# Mutating a nanobody against a DUF1810 protein

The target is a DUF1810 domain-containing protein from Alphaproteobacteria.

Target sequence: MLQKFIDAQESVLEQVEKELVEGTKMSHWMWFIFPQLQGLGQSERSHYYGLVDLEEAKNYINHPLLGPRLIKCVNIMLKHKTGKPAEILGEVDVLKFKSCLTLFCLASTGTSFHAVFKLALTKYFNGKKDTKTLNLLKMKKIE

Starting nanobody, numbered sequentially rather than by an antibody scheme: QVQLQESGGGLVQPGGSLRLSCAASGTLSPFGVYGWYRQAPGKERELVASILFKDYKFYAESVEGRFTISRDNVKNTLYLQMNSLKPEDTAMYYCRDLFAPSWGQGTQVTVSS

Folding the sequences together gives this model.
Amino acid sequence: MLQKFIDAQESVLEQVEKELVEGTKMSHWMWFIFPQLQGLGQSERSHYYGLVDLEEAKNYINHPLLGPRLIKCVNIMLKHKTGKPAEILGEVDVLKFKSCLTLFCLASTGTSFHAVFKLALTKYFNGKKDTKTLNLLKMKKIE
Amino acid sequence: QVQLQESGGGLVQPGGSLRLSCAASGTLSPFGVYGWYRQAPGKERELVASILFKDYKFYAESVEGRFTISRDNVKNTLYLQMNSLKPEDTAMYYCRDLFAPSWGQGTQVTVSS
């Protein structure tokens, strides 16, 4: 359920915003700020905060609290002059960011928010989606 | 972070309308995310509407089609237009920056015959 994201964000979101605006991530919040599809990471946090399928991602982006929070965080990333997201997030967390953008680009298709995810993929990843996310979504559709 | 002050609550009959106001102490960010919560007696606070930037609006299912969130950047004020009010809309209403931890005092809306 999505309540775990609300709970995780409530005490830290002001600090998350500060780190994103300053362009230097200093604390550990990727899993619940930029969620990714379940099955991409091996850690307990990656599994706990993993979204199970595209429908849960659609529920997330359409959520009146979680959706706007995610979109604002992506928009803050878009405002940086650098085209190198690792300068902000570090090399490991860039991969989580790409996975998140890929998932929500698909989940937001046909909505007014689609453009922000597409713009971020264009700016930071040359328009390329995360193939691991795409492959996992194909596998989850079979089930 | 700007300070936000709620007003415009009151007593209204079922089917009636109210407009709540949320006055900012300074300039509302053009990239801000703001929302209206409500808390009925004995219940948890729930977000009923939010506005992202200038134009992206989100609503809880329970109020969709009846409530409209908006902002006036000249007056630096958020609004919640509440139409077709029902007794279950009775609550203390709060506006909030969705990235800030703070809560205002709220404004009471009572929908009763």

Every structure described here, and every gain, loss or lack of change in binding, is computed rather than measured.

1. The first variant changes the binder's Leu98 to Ile in CDR3. The leucine rests against target Leu65, and its backbone hydrogen-bonds to target Arg69. The variant is far less likely to bind than the starting design, by the model, so the start remains the incumbent, or best design so far. No reliable bound arrangement emerges. Isoleucine is as large as leucine but branches closer to the backbone, which may disturb the loop at its hydrogen bond.

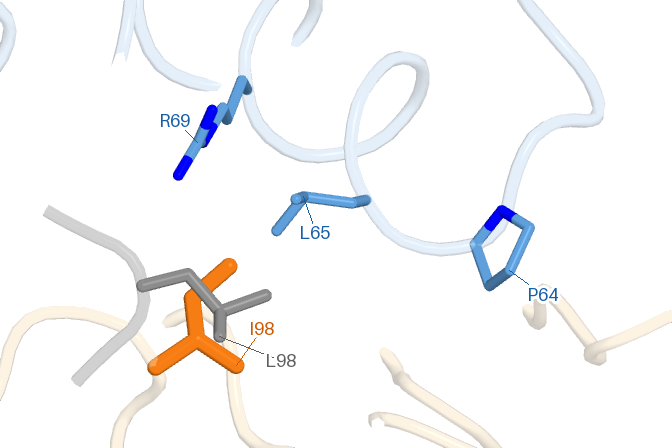
Leu98 to Ile, with the old side chain in gray, the new one in orange, and target Pro64, Leu65 and Arg69 in blue. The close-ups each come from a single predicted structure, whose polar contacts are dashed; the description keeps to bonds found in a majority of the models.

2. Phe58 to Leu replaces a CDR2 ring that lies against target Pro64, Pro68 and Phe113. By the model, binding becomes much less likely, and the mutation is dropped. The nanobody can no longer be placed with confidence. Aromatic faces sit well against prolines and other aromatic rings, and leucine probably cannot cover the same surface.

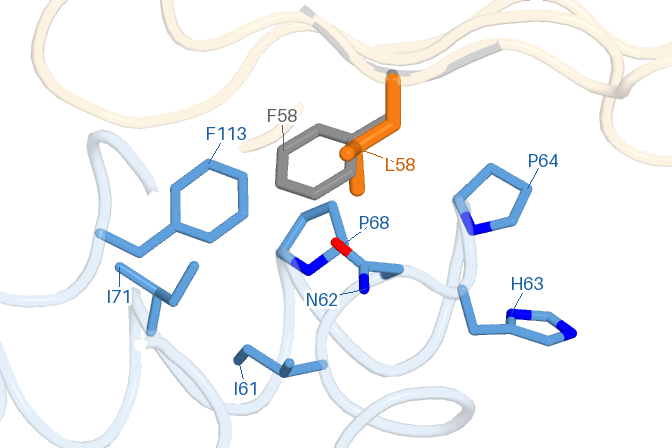
Phe58 to Leu, overlaid on the earlier design's pose, near target Pro64, Pro68 and Phe113.

3. Tyr56 to Ile alters a CDR2 residue that contacts target Ser112 and Phe113 and hydrogen-bonds to the Ser112 backbone. This variant is predicted to bind more tightly and becomes the incumbent. The isoleucine only grazes those residues and the hydrogen bond is gone, but binder Phe58 gains a contact with target Asn62. A more compact hydrophobic side chain may let this part of CDR2 settle better against the target.

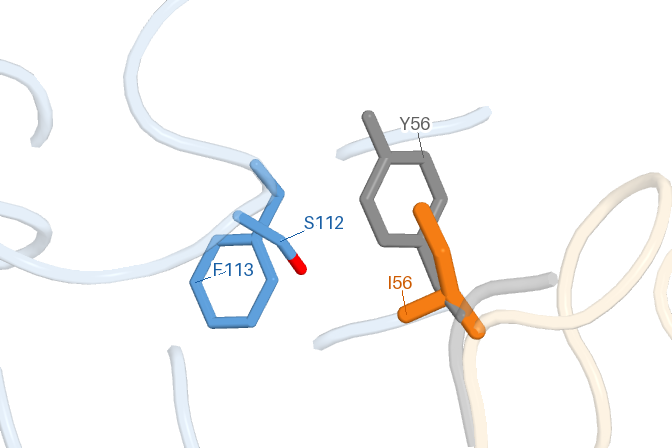
Tyr56 to Ile, beside target Ser112 and Phe113.

4. With Ile56 carried forward, the next mutation is Leu52 to Ile, at a CDR2 position touching target Pro68 and Ile71. The variant is predicted to bind more weakly, so leucine stays. Isoleucine keeps those contacts and also reaches target Lys72, so the contacts alone do not explain the loss. Its different branching may fit less comfortably.

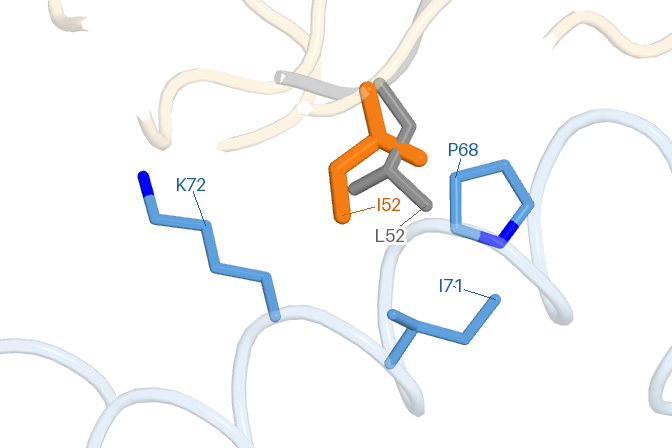
Leu52 to Ile, with target Pro68, Ile71 and Lys72.

5. In CDR1, Val33 to His changes a side chain nestled against target Pro68 and Lys72. The model rates this variant far less likely to bind than the incumbent. It yields no trustworthy complex to inspect, but a larger, polar ring plausibly lacks room so close to the target helix.

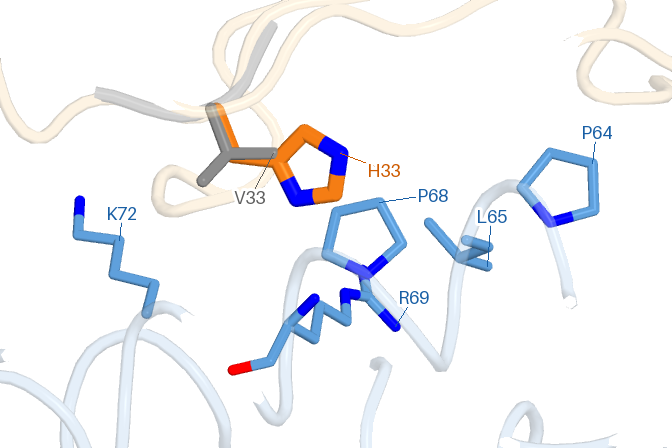
Val33 to His, superimposed on the earlier design's pose, near target Pro68, Arg69 and Lys72.

6. Gly32 to Thr adds a side chain to a CDR1 residue that only brushes target Lys72. Binding is much less likely, by the model, and glycine is retained. The variant's position on the target is uncertain. Glycine permits backbone shapes that threonine resists, so it may matter to the loop's conformation despite making so little contact.

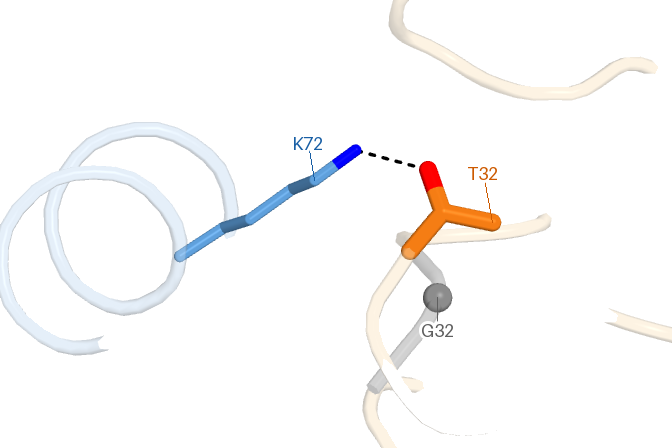
Gly32 to Thr, beside target Lys72.

7. Phe31 to Tyr puts a hydroxyl on the CDR1 ring that leans against target Lys79. The variant is predicted to bind far more weakly and is set aside. Tyrosine still lies against Lys79, leaving the size of the loss unexplained by the contacts. One possibility is that the hydroxyl is poorly accommodated at the tip of the rigid ring.

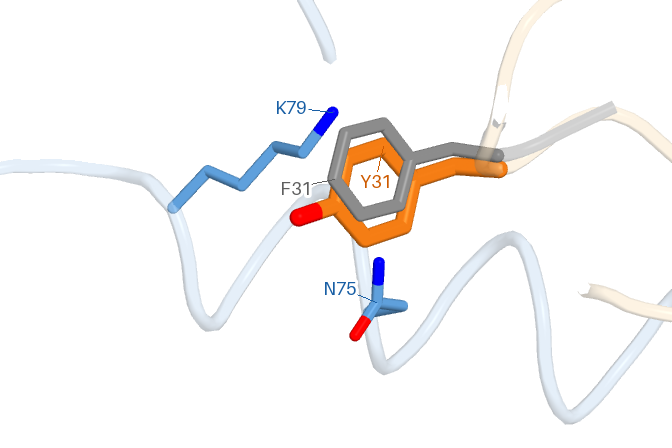
Phe31 to Tyr, with target Asn75 and Lys79.

8. Phe58 to Leu is now made in the design carrying Ile56, where the ring touches target Asn62 as well as Pro64, Pro68 and Phe113. The model again finds binding far less likely, and the incumbent stands. As before, no dependable complex results. The nearby mutation at position 56 apparently does not relieve the need for a broad ring here.

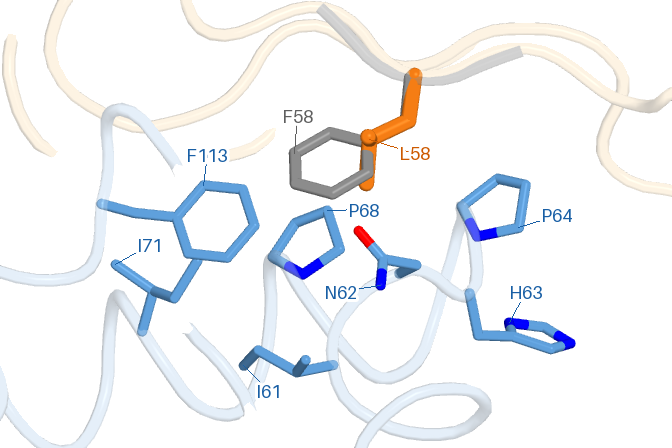
Phe58 to Leu, overlaid on the earlier design's pose, with target Asn62, Pro64, Pro68 and Phe113.

9. Val33 to Ala trims the CDR1 side chain that meets target Pro68 and Lys72. Predicted binding is tighter, and this variant, carrying both Ala33 and Ile56, becomes the incumbent. Alanine makes only glancing contact with those target residues, while binder Leu98 now reaches target Pro68. Less bulk at position 33 may allow neighboring residues closer to the helix, which would also account for the result with histidine.

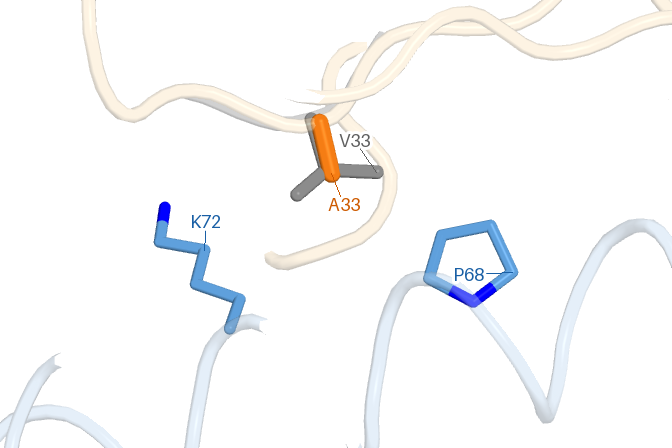
Val33 to Ala, beside target Pro68 and Lys72.

10. Pro101 to Gly removes a CDR3 ring that sits against target Glu14. This variant is far less likely to bind, by the model, so proline remains. The prediction does not settle on a convincing bound structure. Proline restricts the backbone whereas glycine frees it, so the mutation may cost both a contact and the stiffness that holds CDR3 in shape.

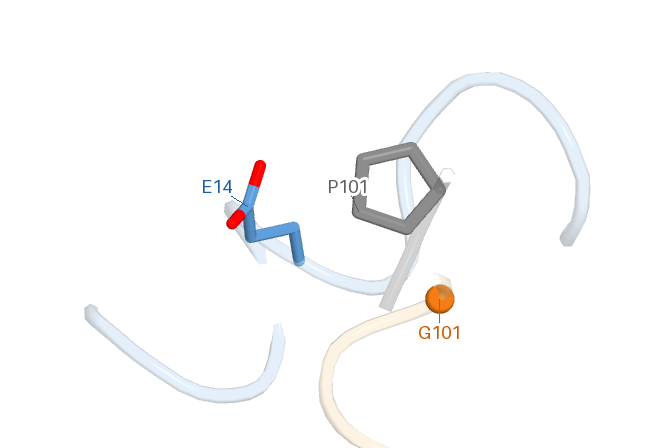
Pro101 to Gly, placed on the earlier design's pose, beside target Glu14.

11. Ile56 to Val shortens a CDR2 side chain that, in the current incumbent, rests against target Phe113. The variant is predicted to bind more weakly, and isoleucine is kept. Valine still meets Phe113, and binder Leu52 gains contact with target Lys72, but binder Phe53 loses Lys72 and binder Pro101 loses target Glu14. Removing a single carbon seems to shift how the whole nanobody sits, with effects as far away as CDR3.

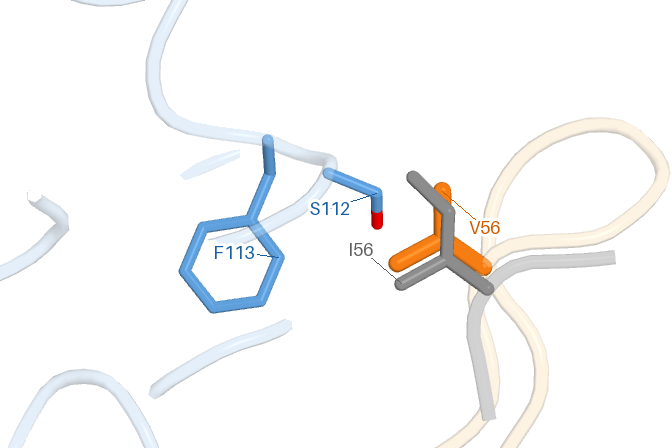
Ile56 to Val, with target Ser112 and Phe113.

12. Phe58 to His substitutes another aromatic ring at the binder position touching target Asn62, Pro64, Pro68 and Phe113. By the model, the variant is much less likely to bind than the incumbent. Its placement is too uncertain to assign contacts. Together with the leucine variants, this suggests that the patch needs a ring that is both broad and nonpolar, whereas histidine is smaller and polar.

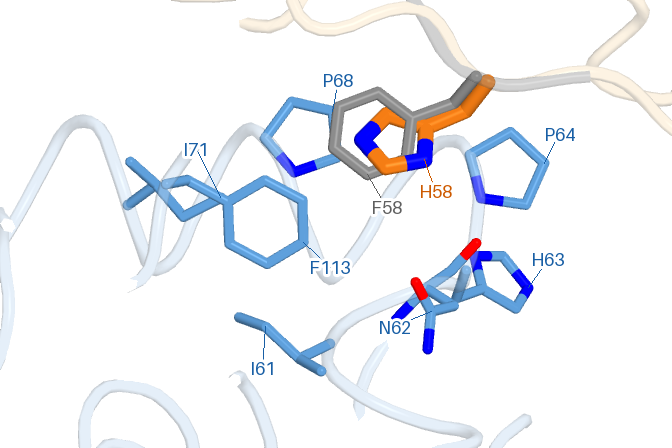
Phe58 to His, superimposed on the earlier design's pose, near target Asn62, Pro64, Pro68 and Phe113.

13. Ala33 to Met lengthens the CDR1 side chain that just skims target Pro68 and Lys72. Binding becomes far less likely in the model, and alanine stays. No well-defined complex is predicted. Since nonpolar methionine fares poorly just as polar histidine does, size is the likelier problem at this position.

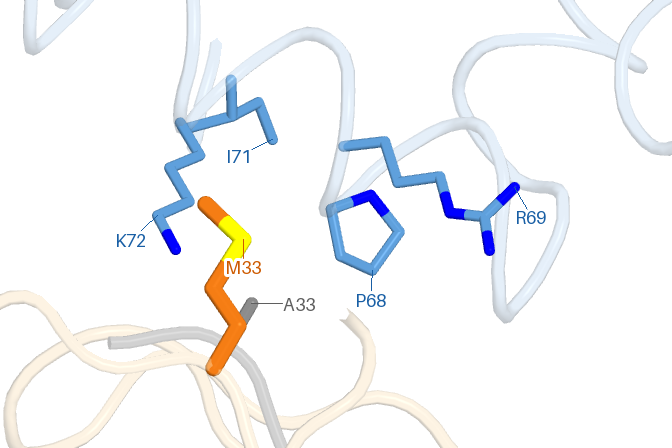
Ala33 to Met, with target Pro68, Arg69, Ile71 and Lys72.

14. Ile56 to Lys introduces a positive charge where the binder touches target Phe113. The model makes this variant much less likely to bind, and it is not carried forward. There is no reliable structure to read contacts from. A long, charged side chain is probably a poor substitute for compact isoleucine here, since moving a charge out of water is costly without a good partner.

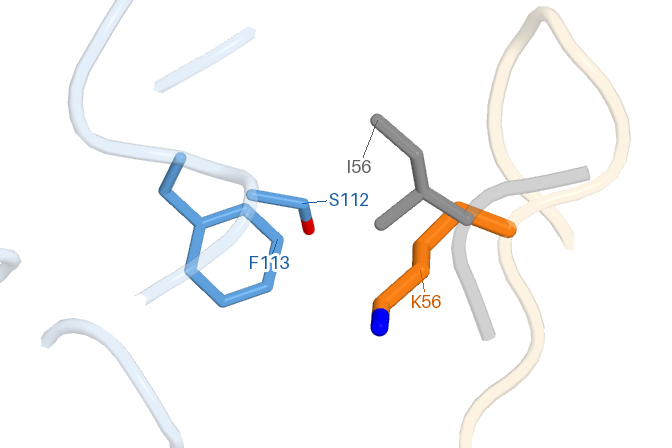
Ile56 to Lys, beside target Ser112 and Phe113.

15. Phe53 to Asn exchanges a CDR2 ring spanning target Ile71, Lys72 and Asn75 for a small amide. Predicted binding is far weaker, leaving the incumbent in place. Asparagine retains only a faint contact with Asn75. Binder Leu52 picks up target Lys72, but binder Leu98 loses target Pro68. The likely cost is the nonpolar surface that the ring covers along the helix.

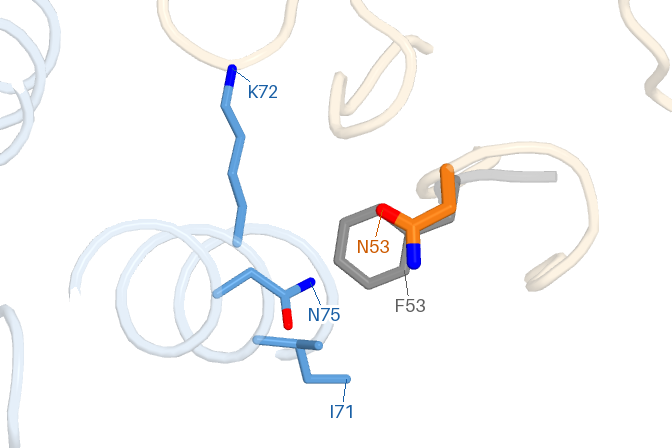
Phe53 to Asn, with target Ile71, Lys72 and Asn75.

16. Phe31 to Glu places a negative charge at the CDR1 position that contacts target Lys79. The variant is predicted to bind about as tightly as the incumbent, which therefore keeps Phe31. Glutamate lies along Lys79 and forms a salt bridge with it. Lysine offers both a hydrocarbon stem and a charged tip, so the new charge pair may roughly repay the loss of the ring.

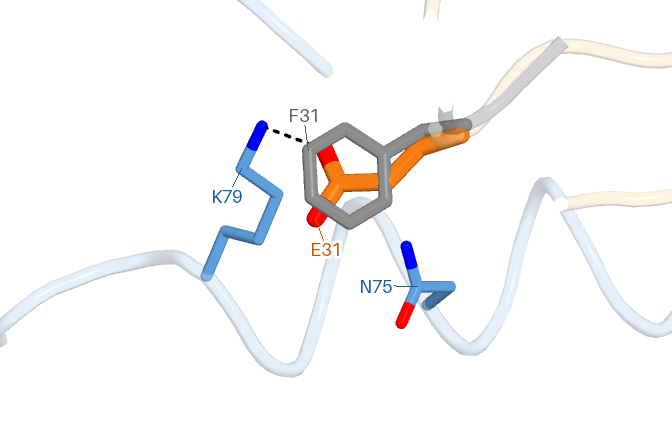
Phe31 to Glu, beside target Asn75 and Lys79.

17. Leu52 to Trp enlarges the CDR2 side chain lying against target Pro68 and Ile71. By the model, this variant is far less likely to bind, and leucine is retained. The nanobody finds no convincing position on the target. Tryptophan is probably too bulky, and the earlier loss with isoleucine suggests that this site is sensitive to shape as well as size.

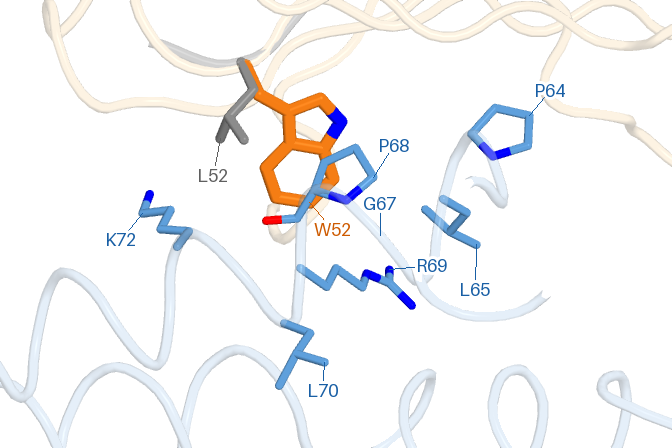
Leu52 to Trp, overlaid on the earlier design's pose, near target Gly67, Pro68 and Lys72.

The best design overall is variant 9, which combines Tyr56 to Ile with Val33 to Ala. It is predicted to bind far more tightly than the starting nanobody, and its interface is modelled with confidence.

Final sequence: QVQLQESGGGLVQPGGSLRLSCAASGTLSPFGAYGWYRQAPGKERELVASILFKDIKFYAESVEGRFTISRDNVKNTLYLQMNSLKPEDTAMYYCRDLFAPSWGQGTQVTVSS

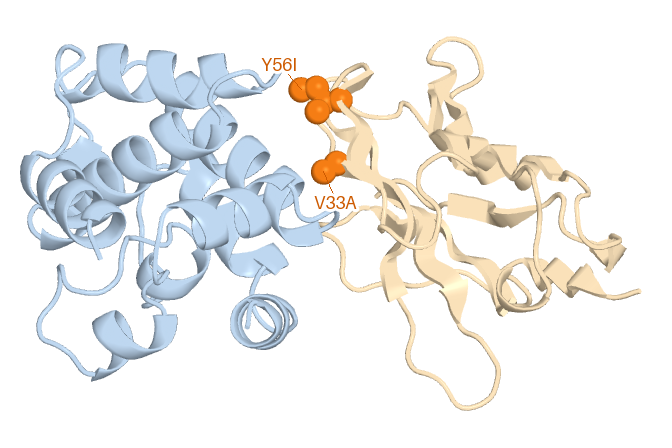
The whole final complex, with the target in pale blue, the binder in pale orange, and the changed side chains, Ala33 and Ile56, as orange spheres.

The predictions favor a binder that covers the target's largely helical stretch from Asn62 to Lys79 with closely fitted nonpolar side chains. In CDR2, that means Phe58 against target Pro64, Pro68 and Phe113, Leu52 against Pro68 and Ile71, and Phe53 across Ile71, Lys72 and Asn75. In CDR3, they favor Leu98 against target Leu65 and Pro68, with its backbone bonded to Arg69, and Pro101 beside target Glu14.

Other modelled contacts persist from the start, though no variant tests them. Binder Phe99 sits among target Leu13, Glu17, Arg69, Lys72 and Cys73, and framework Leu47 meets target Pro64 and Leu65. Binder Ser50 hydrogen-bonds to the backbone of target Pro64, while binder Arg96 forms a salt bridge with target Glu10 despite lying near the like charge of target Arg69.

Elsewhere on the binder, the predictions favor restraint: glycine at 32, alanine at 33, and isoleucine at 56 over tyrosine, valine or lysine. Position 31 accepts phenylalanine or glutamate opposite target Lys79, but fares poorly with tyrosine. By the model, the changes to avoid are added bulk at 32, 33 or 52, smaller or more polar replacements for the rings at 53 and 58, glycine at 101, and even the seemingly mild exchange of leucine for isoleucine at 52 or 98.